# Fitting an antibody to the strand and helix of gp17

An exposed strand offers backbone hydrogen bonds, while the nonpolar side chains between it and a neighbouring helix offer a surface to bury. An antibody Fv against this site on gp17, a tail completion protein from Enterobacterales, faces both, along with acidic residues that are costly to remove from water.

Target sequence: MLNGQAGQLNNLQIDVYAESIDEARAIRNKARSAIAGLKPTELSETQGYEPDTRLYRATLECQIWQ

Starting design: VH: EVQLVESGGGVVQPGGSLRLSCAASGFTVSNYTMHWVRQAPGKGLEWVSVILIGAGLTYYADSVKGRFSISRDDSKNSLYLQMNSLRTEDTALYYCAKGDDDSRYRRIYIGYGMNVWGQGTTVTVSS VL: QSVLTQPPSASGTPGQRVTISCSGSSSNVLSLLRNWYQQLPGTAPKLLIYSNYNRPSGVPDRFSGSKSGTSASLAISGLQSEDEADYYCAALAGIFQSVFGGGTKLTVL

Co-folded model of the target and the binder:
Amino acid sequence: MLNGQAGQLNNLQIDVYAESIDEARAIRNKARSAIAGLKPTELSETQGYEPDTRLYRATLECQIWQ
Amino acid sequence: EVQLVESGGGVVQPGGSLRLSCAASGFTVSNYTMHWVRQAPGKGLEWVSVILIGAGLTYYADSVKGRFSISRDDSKNSLYLQMNSLRTEDTALYYCAKGDDDSRYRRIYIGYGMNVWGQGTTVTVSS
Amino acid sequence: QSVLTQPPSASGTPGQRVTISCSGSSSNVLSLLRNWYQQLPGTAPKLLIYSNYNRPSGVPDRFSGSKSGTSASLAISGLQSEDEADYYCAALAGIFQSVFGGGTKLTVL
């Protein structure tokens, strides 16, 4: 990176919480569609159960050029 | 330490324009979901707009879509709401609000809520 | 009409437990999770409960949230005079888009 204000590659993480894994994944799919115009790369999708909140989490990680 | 301060409200005629500002301190605006929420006199809260990542990811309530534009200026750590074609029903106290957990860089929690609010700036649209 | 339905008012006496409901439908909101905000007279709203049950730091444990299907409730136990405020539920209406309920004015008698 030669210019710190524009042309930076940044990590983005989007977390979706829901009471079922199917709902969490469905909302994550909508989030992925919503950010498609940023041309994200290195997409990674994970999910799990969060005992502290008693919710399922669906996560989308990617890189975007800003 | 984390603070939002709105400004730029005033009295305008229908059809007029106004630009609201929201100065942030204690965090970097571009790393968080930022919102505008308004409250007409004696009425409830109405979500207006959100900006997520860069200038290209913005969303608006149907009531303001096409007339209002949310933006931010990273060099001034500030959020803006450009309001055009103002109507009397736009009369309200306008709050800016921060979403997301402030302990994480560029992390967006879908549905987390708005955990820091400013004091609001008043917009009155009357002829 | 609000996508999230709350009673316009509620009341209780000091020391009592009061509940405020928030109803929505799956066709009108994207997520079943609800947030709650308190707005004291003349002040900005404050996040009170997020994701149905969770209290942000600094919110007393006498405030609690619950839900059943598309309906959620805010409960305030040990009611105090300073709890007299407007209470709003909120939900995700579309991706990145929020919606508020119409609000409930709580009076402490």

Numbering is sequential along each chain. All structures and effects on binding described here come from computation, not experiment.

Initially, heavy-chain Arg106, Ile108 and Ile110 in CDR-H3 pair with the backbone of target Gln13 and Asp15. CDR-H2 covers target Ile35 and Leu38 at one end of the helical region, while the light chain lies along the helix and reaches target Tyr17 and Leu55. Each mutant is built on and compared with the best design so far, and its swaps carry forward only if it ranks better.

## The target strand and its flanks

The first mutant, heavy-chain I110V with light-chain I95M, ranks about the same. Valine keeps the backbone bond to target Asp15 but loses target Ile14, while methionine extends along the helix to target Ala34. The changes in packing may offset each other.

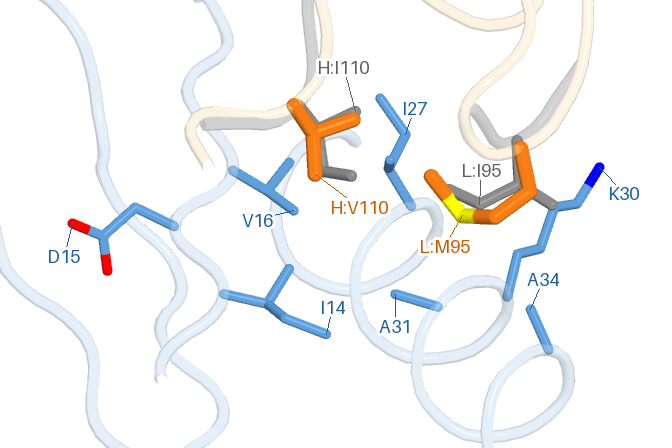
Heavy-chain I110V and light-chain I95M, with old side chains gray, new ones orange and target residues, including Ile14 and Ala34, blue. Each close-up shows one of several predicted models, with close polar atoms joined by dashes; a bond that most other predictions lack is treated as absent in the text.

With heavy-chain I108Q and light-chain N52K and N54G, the modelled interface deteriorates. Glutamine preserves the strand pairing but gives up nonpolar target Leu12, and glycine loses target Thr53. The new lysine forms a salt bridge with target Glu19, apparently too little compensation, as light-chain Tyr53 loses its bond there.

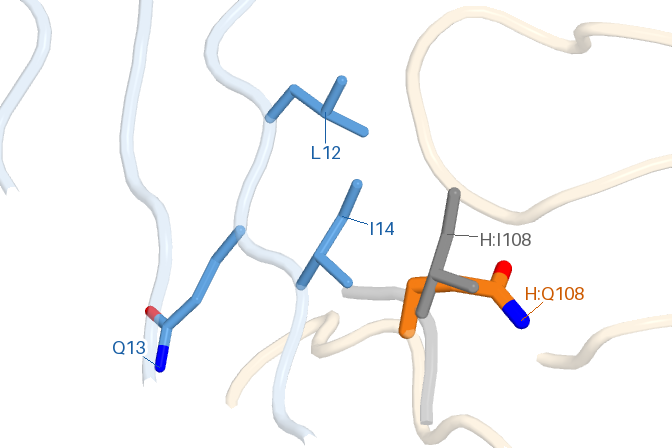
Heavy-chain I108Q beside target Leu12, Gln13 and Ile14.

Combining heavy-chain Y109L with light-chain L30Q, L33E and F96I ranks far worse. No reliable pose emerges, so the new contacts are unknown. The light-chain leucines had covered target Ile27, Tyr17 and Leu55, surfaces that plausibly suit polar replacements poorly.

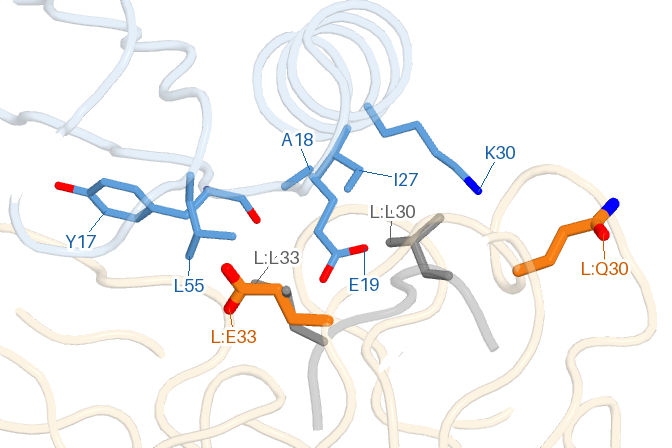
Light-chain L33E and L30Q with target Tyr17, Ile27, Lys30 and Leu55.

Heavy-chain R104Q and R106K leave the ranking essentially unchanged. Position 104 has no lasting contact either way. Lysine drops arginine's hydrogen bond to target Gln66 but retains the backbone bond to target Gln13, which may matter more.

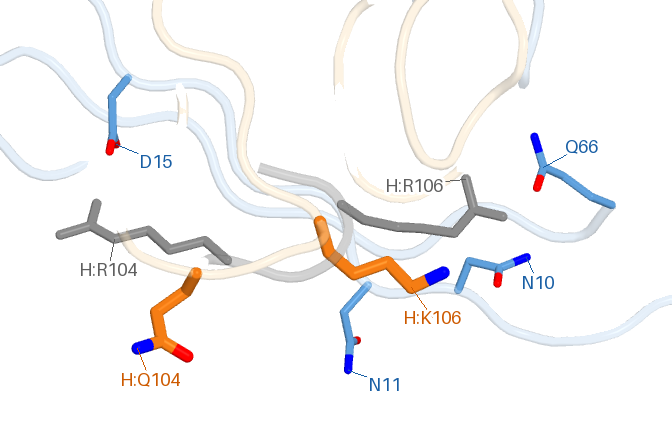
Heavy-chain R106K and R104Q near target Asn10, Asp15 and Gln66.

The modelled interface deteriorates sharply under heavy-chain I108V with light-chain L33W, Y53H and I95N. The original residues touch the target's strands, helix and Glu19, but the mutant cannot be placed with confidence, leaving the cause unresolved.

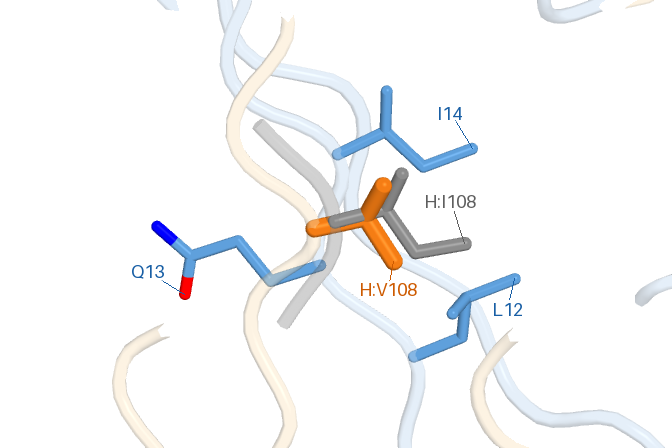
Heavy-chain I108V with target Leu12, Gln13 and Ile14.

Heavy-chain Y109F plus light-chain L92T makes little difference to the ranking. Phenylalanine still lies against target Asp15 and adds target Tyr17, suggesting that the lost hydroxyl is dispensable. Threonine gives up only a glancing contact with target Ile27.

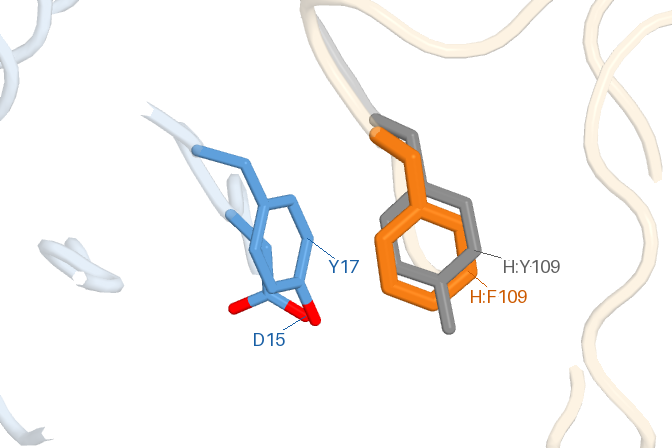
Heavy-chain Y109F beside target Asp15 and Tyr17.

Pairing heavy-chain Y109R with I110V ranks better, and both swaps are kept. Arginine only grazes target Asp15 and Tyr17, while valine rests against target Asp15 and Val16. Heavy-chain Arg107 also gains contact with that aspartate, and light-chain Phe96 reaches target Ile14. Extra positive charge near the acid may help, although neither swap is tested alone.

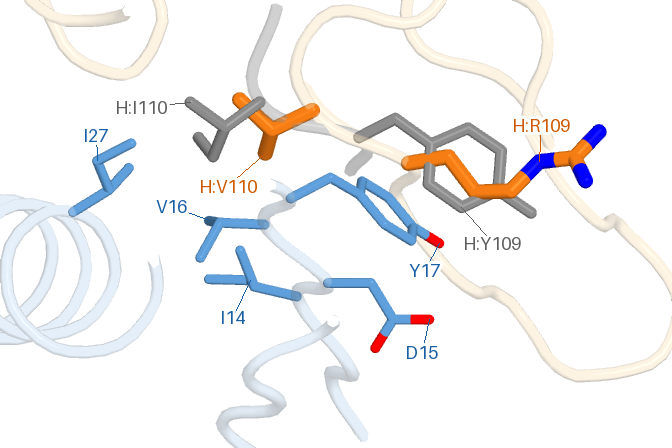
Heavy-chain I110V and Y109R along target Ile14 through Tyr17.

A mutant carrying heavy-chain I108G, R109I and Y112H with light-chain L32H ranks worse. Glycine loses both the packing against target Ile14 and the backbone bond to target Gln13, whereas the other new residues touch target Tyr17 or Glu23. Looser strand pairing around a flexible glycine is a plausible cause.

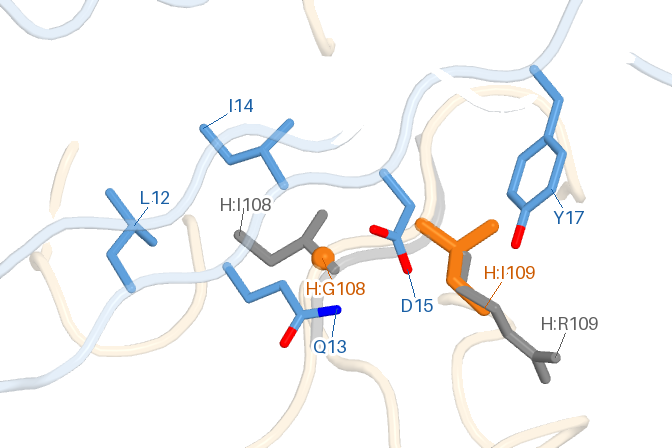
Heavy-chain I108G and R109I with target Leu12 through Asp15 and Tyr17.

## The helix and the surrounding rim

The modelled interface improves with heavy-chain G54H and S103P and light-chain Y53F and I95V, all carried forward. Histidine reaches target Leu38 and Ile64 where glycine offered no side chain, and proline makes no lasting contact. Phenylalanine forfeits the hydrogen bond to target Glu19, and valine keeps target Ala31 but loses Lys30. Added burial by CDR-H2 may outweigh these losses.

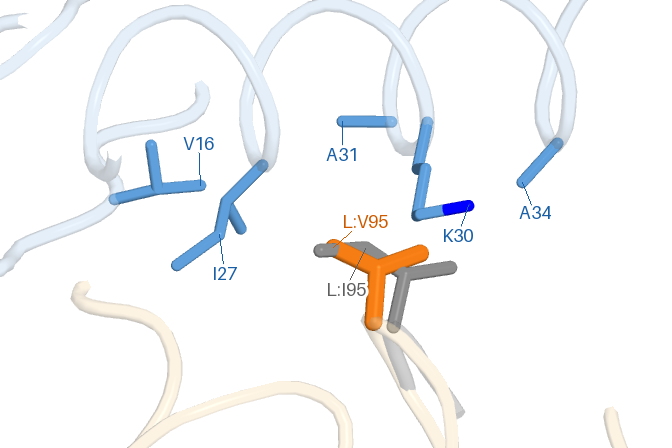
Light-chain I95V facing target Lys30, Ala31 and Ala34.

Heavy-chain R106H with light-chain S31I, L32H and F53W ranks level with the best design so far. The backbone bond to target Gln13 survives, isoleucine meets target Ile27, and tryptophan spreads over target Glu19, Arg54 and Leu55. However, light-chain His32 scarcely reaches target Glu23 and light-chain Leu30 loses target Ile27, so the gains may be cancelled.

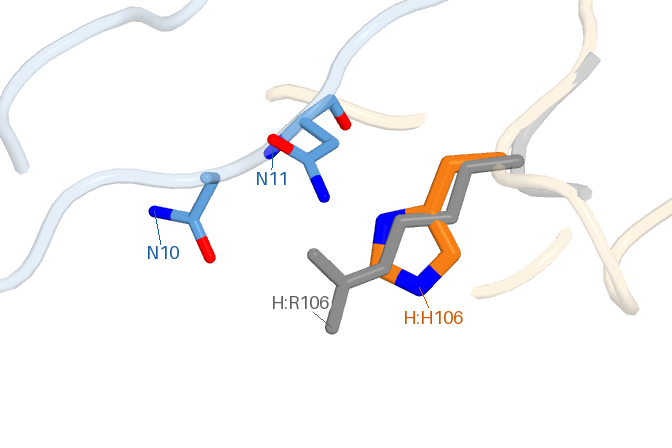
Heavy-chain R106H beside target Asn10 and Asn11.

After light-chain L30I, S31G, L32F and L33I, the ranking holds steady. Light-chain Ile30 retains leucine's helix contacts, while Ile33 trades target Tyr17 and Leu55 for target Ile27. Light-chain Ser51 takes over at target Leu55. CDR-L1 appears to tolerate this largely nonpolar reshuffle.

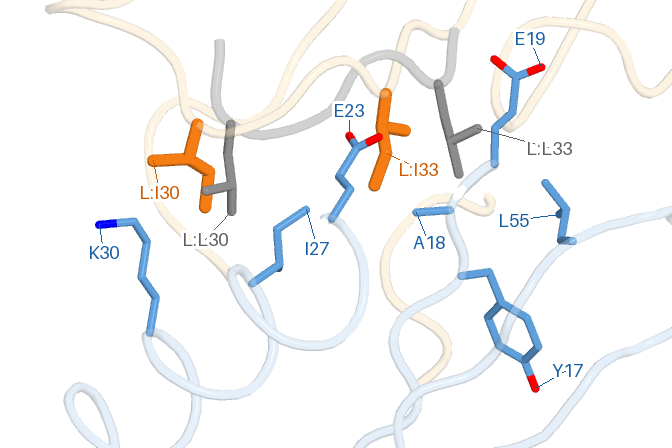
Light-chain L33I and L30I with target Tyr17, Ile27, Lys30 and Leu55.

Heavy-chain L57G and Y59Q, joined by light-chain L33K and F53I, rank far worse. The heavy-chain swaps strip away most of CDR-H2's contact with target Ala34, Ile35 and Leu38. Lysine still lies against target Tyr17 and Leu55, but brings a charge to a mostly nonpolar patch. Either change could be costly.

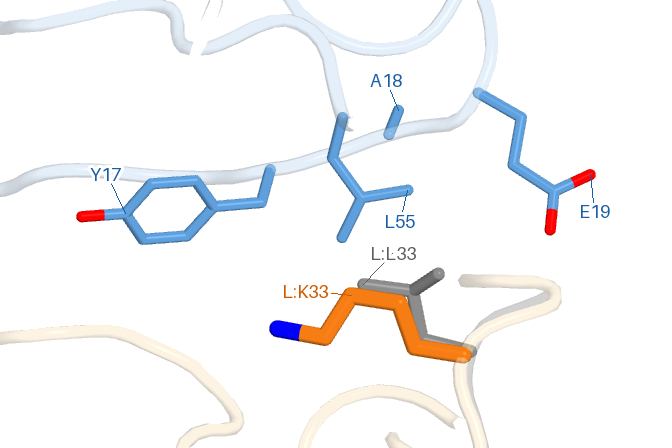
Light-chain L33K near target Tyr17, Glu19 and Leu55.

With heavy-chain H54G, V110L and Y112F and light-chain L32N, the modelled interface deteriorates. Glycine bonds to target Gln66 but surrenders histidine's packing against target Leu38 and Ile64, and leucine keeps its backbone bond but loses target Val16. These losses probably outweigh phenylalanine's new contact with target Thr53 and asparagine's added bond to target Glu23.

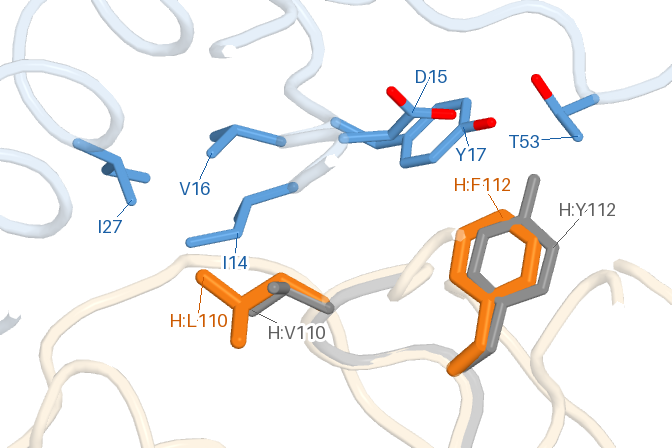
Heavy-chain V110L and Y112F with target Asp15, Val16, Tyr17 and Thr53.

The light-chain pair L33W and F96Y ranks far worse. Tryptophan bonds to the backbone of target Tyr17 and touches target Ala18, but abandons leucine's packing against target Tyr17 and Leu55. The new tyrosine loses target Ile35. Excess bulk at the first site or added polarity at the second may be responsible.

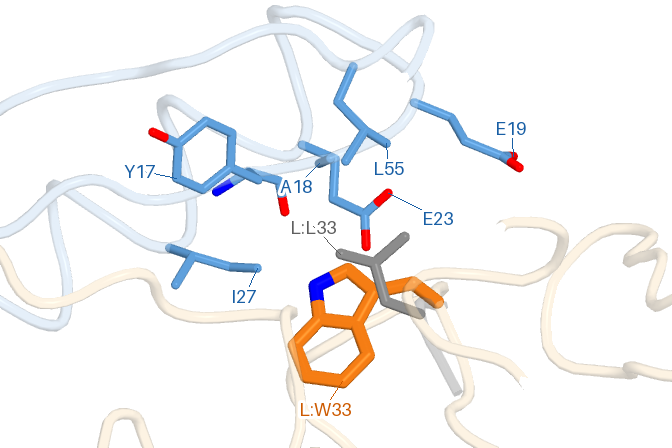
Light-chain L33W among target Tyr17, Ala18, Glu23 and Leu55.

Heavy-chain G56R, Y105G and R106S with light-chain F53Y produce no clear shift in rank. Arginine adds contacts with target Leu38 and Trp65, and tyrosine restores the bond to target Glu19, yet these bring no evident net benefit. Serine maintains the pairing with target Gln13, as suits a bond made through backbone.

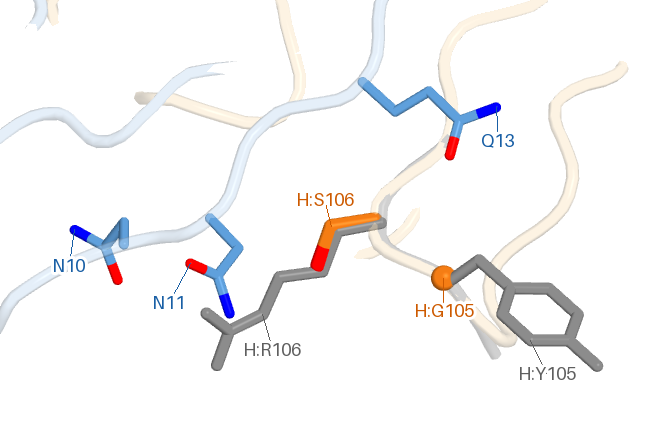
Heavy-chain R106S and Y105G near target Asn10, Asn11 and Gln13.

When heavy-chain A55V and Y105G accompany light-chain S98W, the modelled interface improves, and all three are retained. Valine fits against target Leu38, Ile64 and Gln66, where alanine had no stable contact, although heavy-chain His54 loses target Ile64. Glycine only brushes target Gln13 and tryptophan has no steady partner, so valine is the likeliest contributor, though not an isolated one.

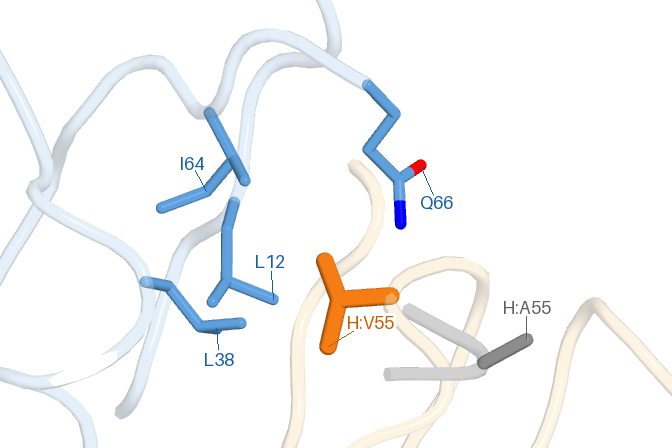
Heavy-chain A55V with target Leu12, Leu38, Ile64 and Gln66.

Light-chain L30S, L32F and F53P together rank worse. Small, polar serine loses most of leucine's contact with target Ile27 and Lys30. Phenylalanine touches target Glu23 without the earlier backbone bond, and proline leaves target Arg54. Reduced packing along this flank probably contributes.

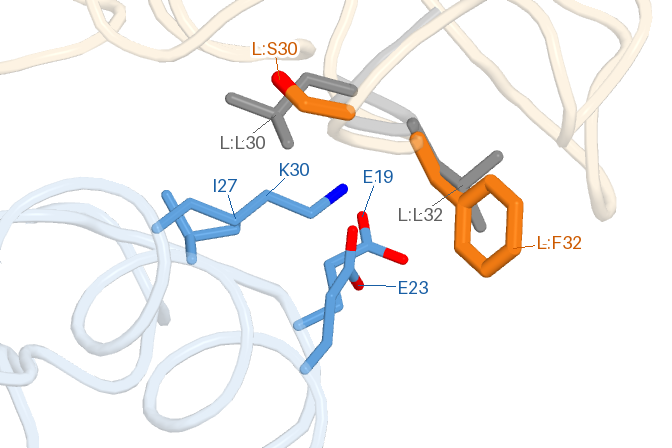
Light-chain L30S and L32F beside target Glu23, Ile27 and Lys30.

## The whole interface

The best design overall carries heavy-chain G54H, A55V, S103P, Y105G, Y109R and I110V with light-chain Y53F, I95V and S98W. It ranks far better than the start, and its interface is predicted with confidence.

Final design: VH: EVQLVESGGGVVQPGGSLRLSCAASGFTVSNYTMHWVRQAPGKGLEWVSVILIHVGLTYYADSVKGRFSISRDDSKNSLYLQMNSLRTEDTALYYCAKGDDDPRGRRIRVGYGMNVWGQGTTVTVSS VL: QSVLTQPPSASGTPGQRVTISCSGSSSNVLSLLRNWYQQLPGTAPKLLIYSNFNRPSGVPDRFSGSKSGTSASLAISGLQSEDEADYYCAALAGVFQWVFGGGTKLTVL

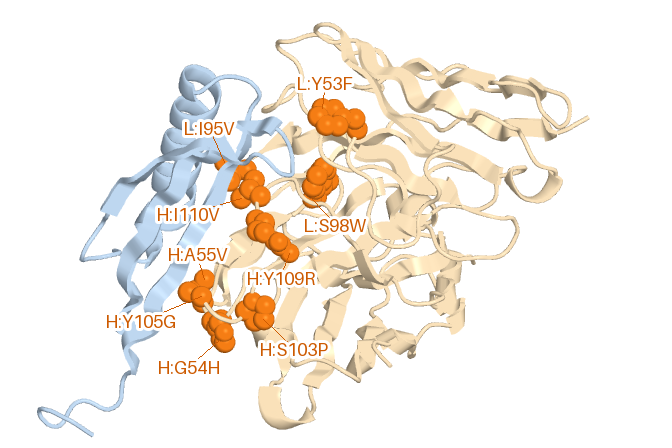
The final complex, with the target pale blue, the binder pale orange and side chains that differ from the start as orange spheres.

The predictions favor a CDR-H3 backbone paired with target Gln13 and Asp15, supported by heavy-chain Ile108 and a compact, branched residue at 110. Heavy-chain Arg107 forms a salt bridge with that aspartate, with Arg109 nearby, while heavy-chain position 106 accepts varied side chains.

Around this pairing, they favor nonpolar coverage: heavy-chain Val55 and Leu57 over target Ile35, Leu38 and Ile64, light-chain Val95 and Phe96 along the helix, and leucine or isoleucine at light-chain positions 30 and 33. Extra polar contacts to target Glu19 show no clear advantage.

Because the swaps come in groups, the cautions remain inferences. The predictions argue against charge or a bulky ring at light-chain 33, polar residues at light-chain 30, a smaller or more polar side chain at heavy-chain 108, and glycines that remove CDR-H2 packing.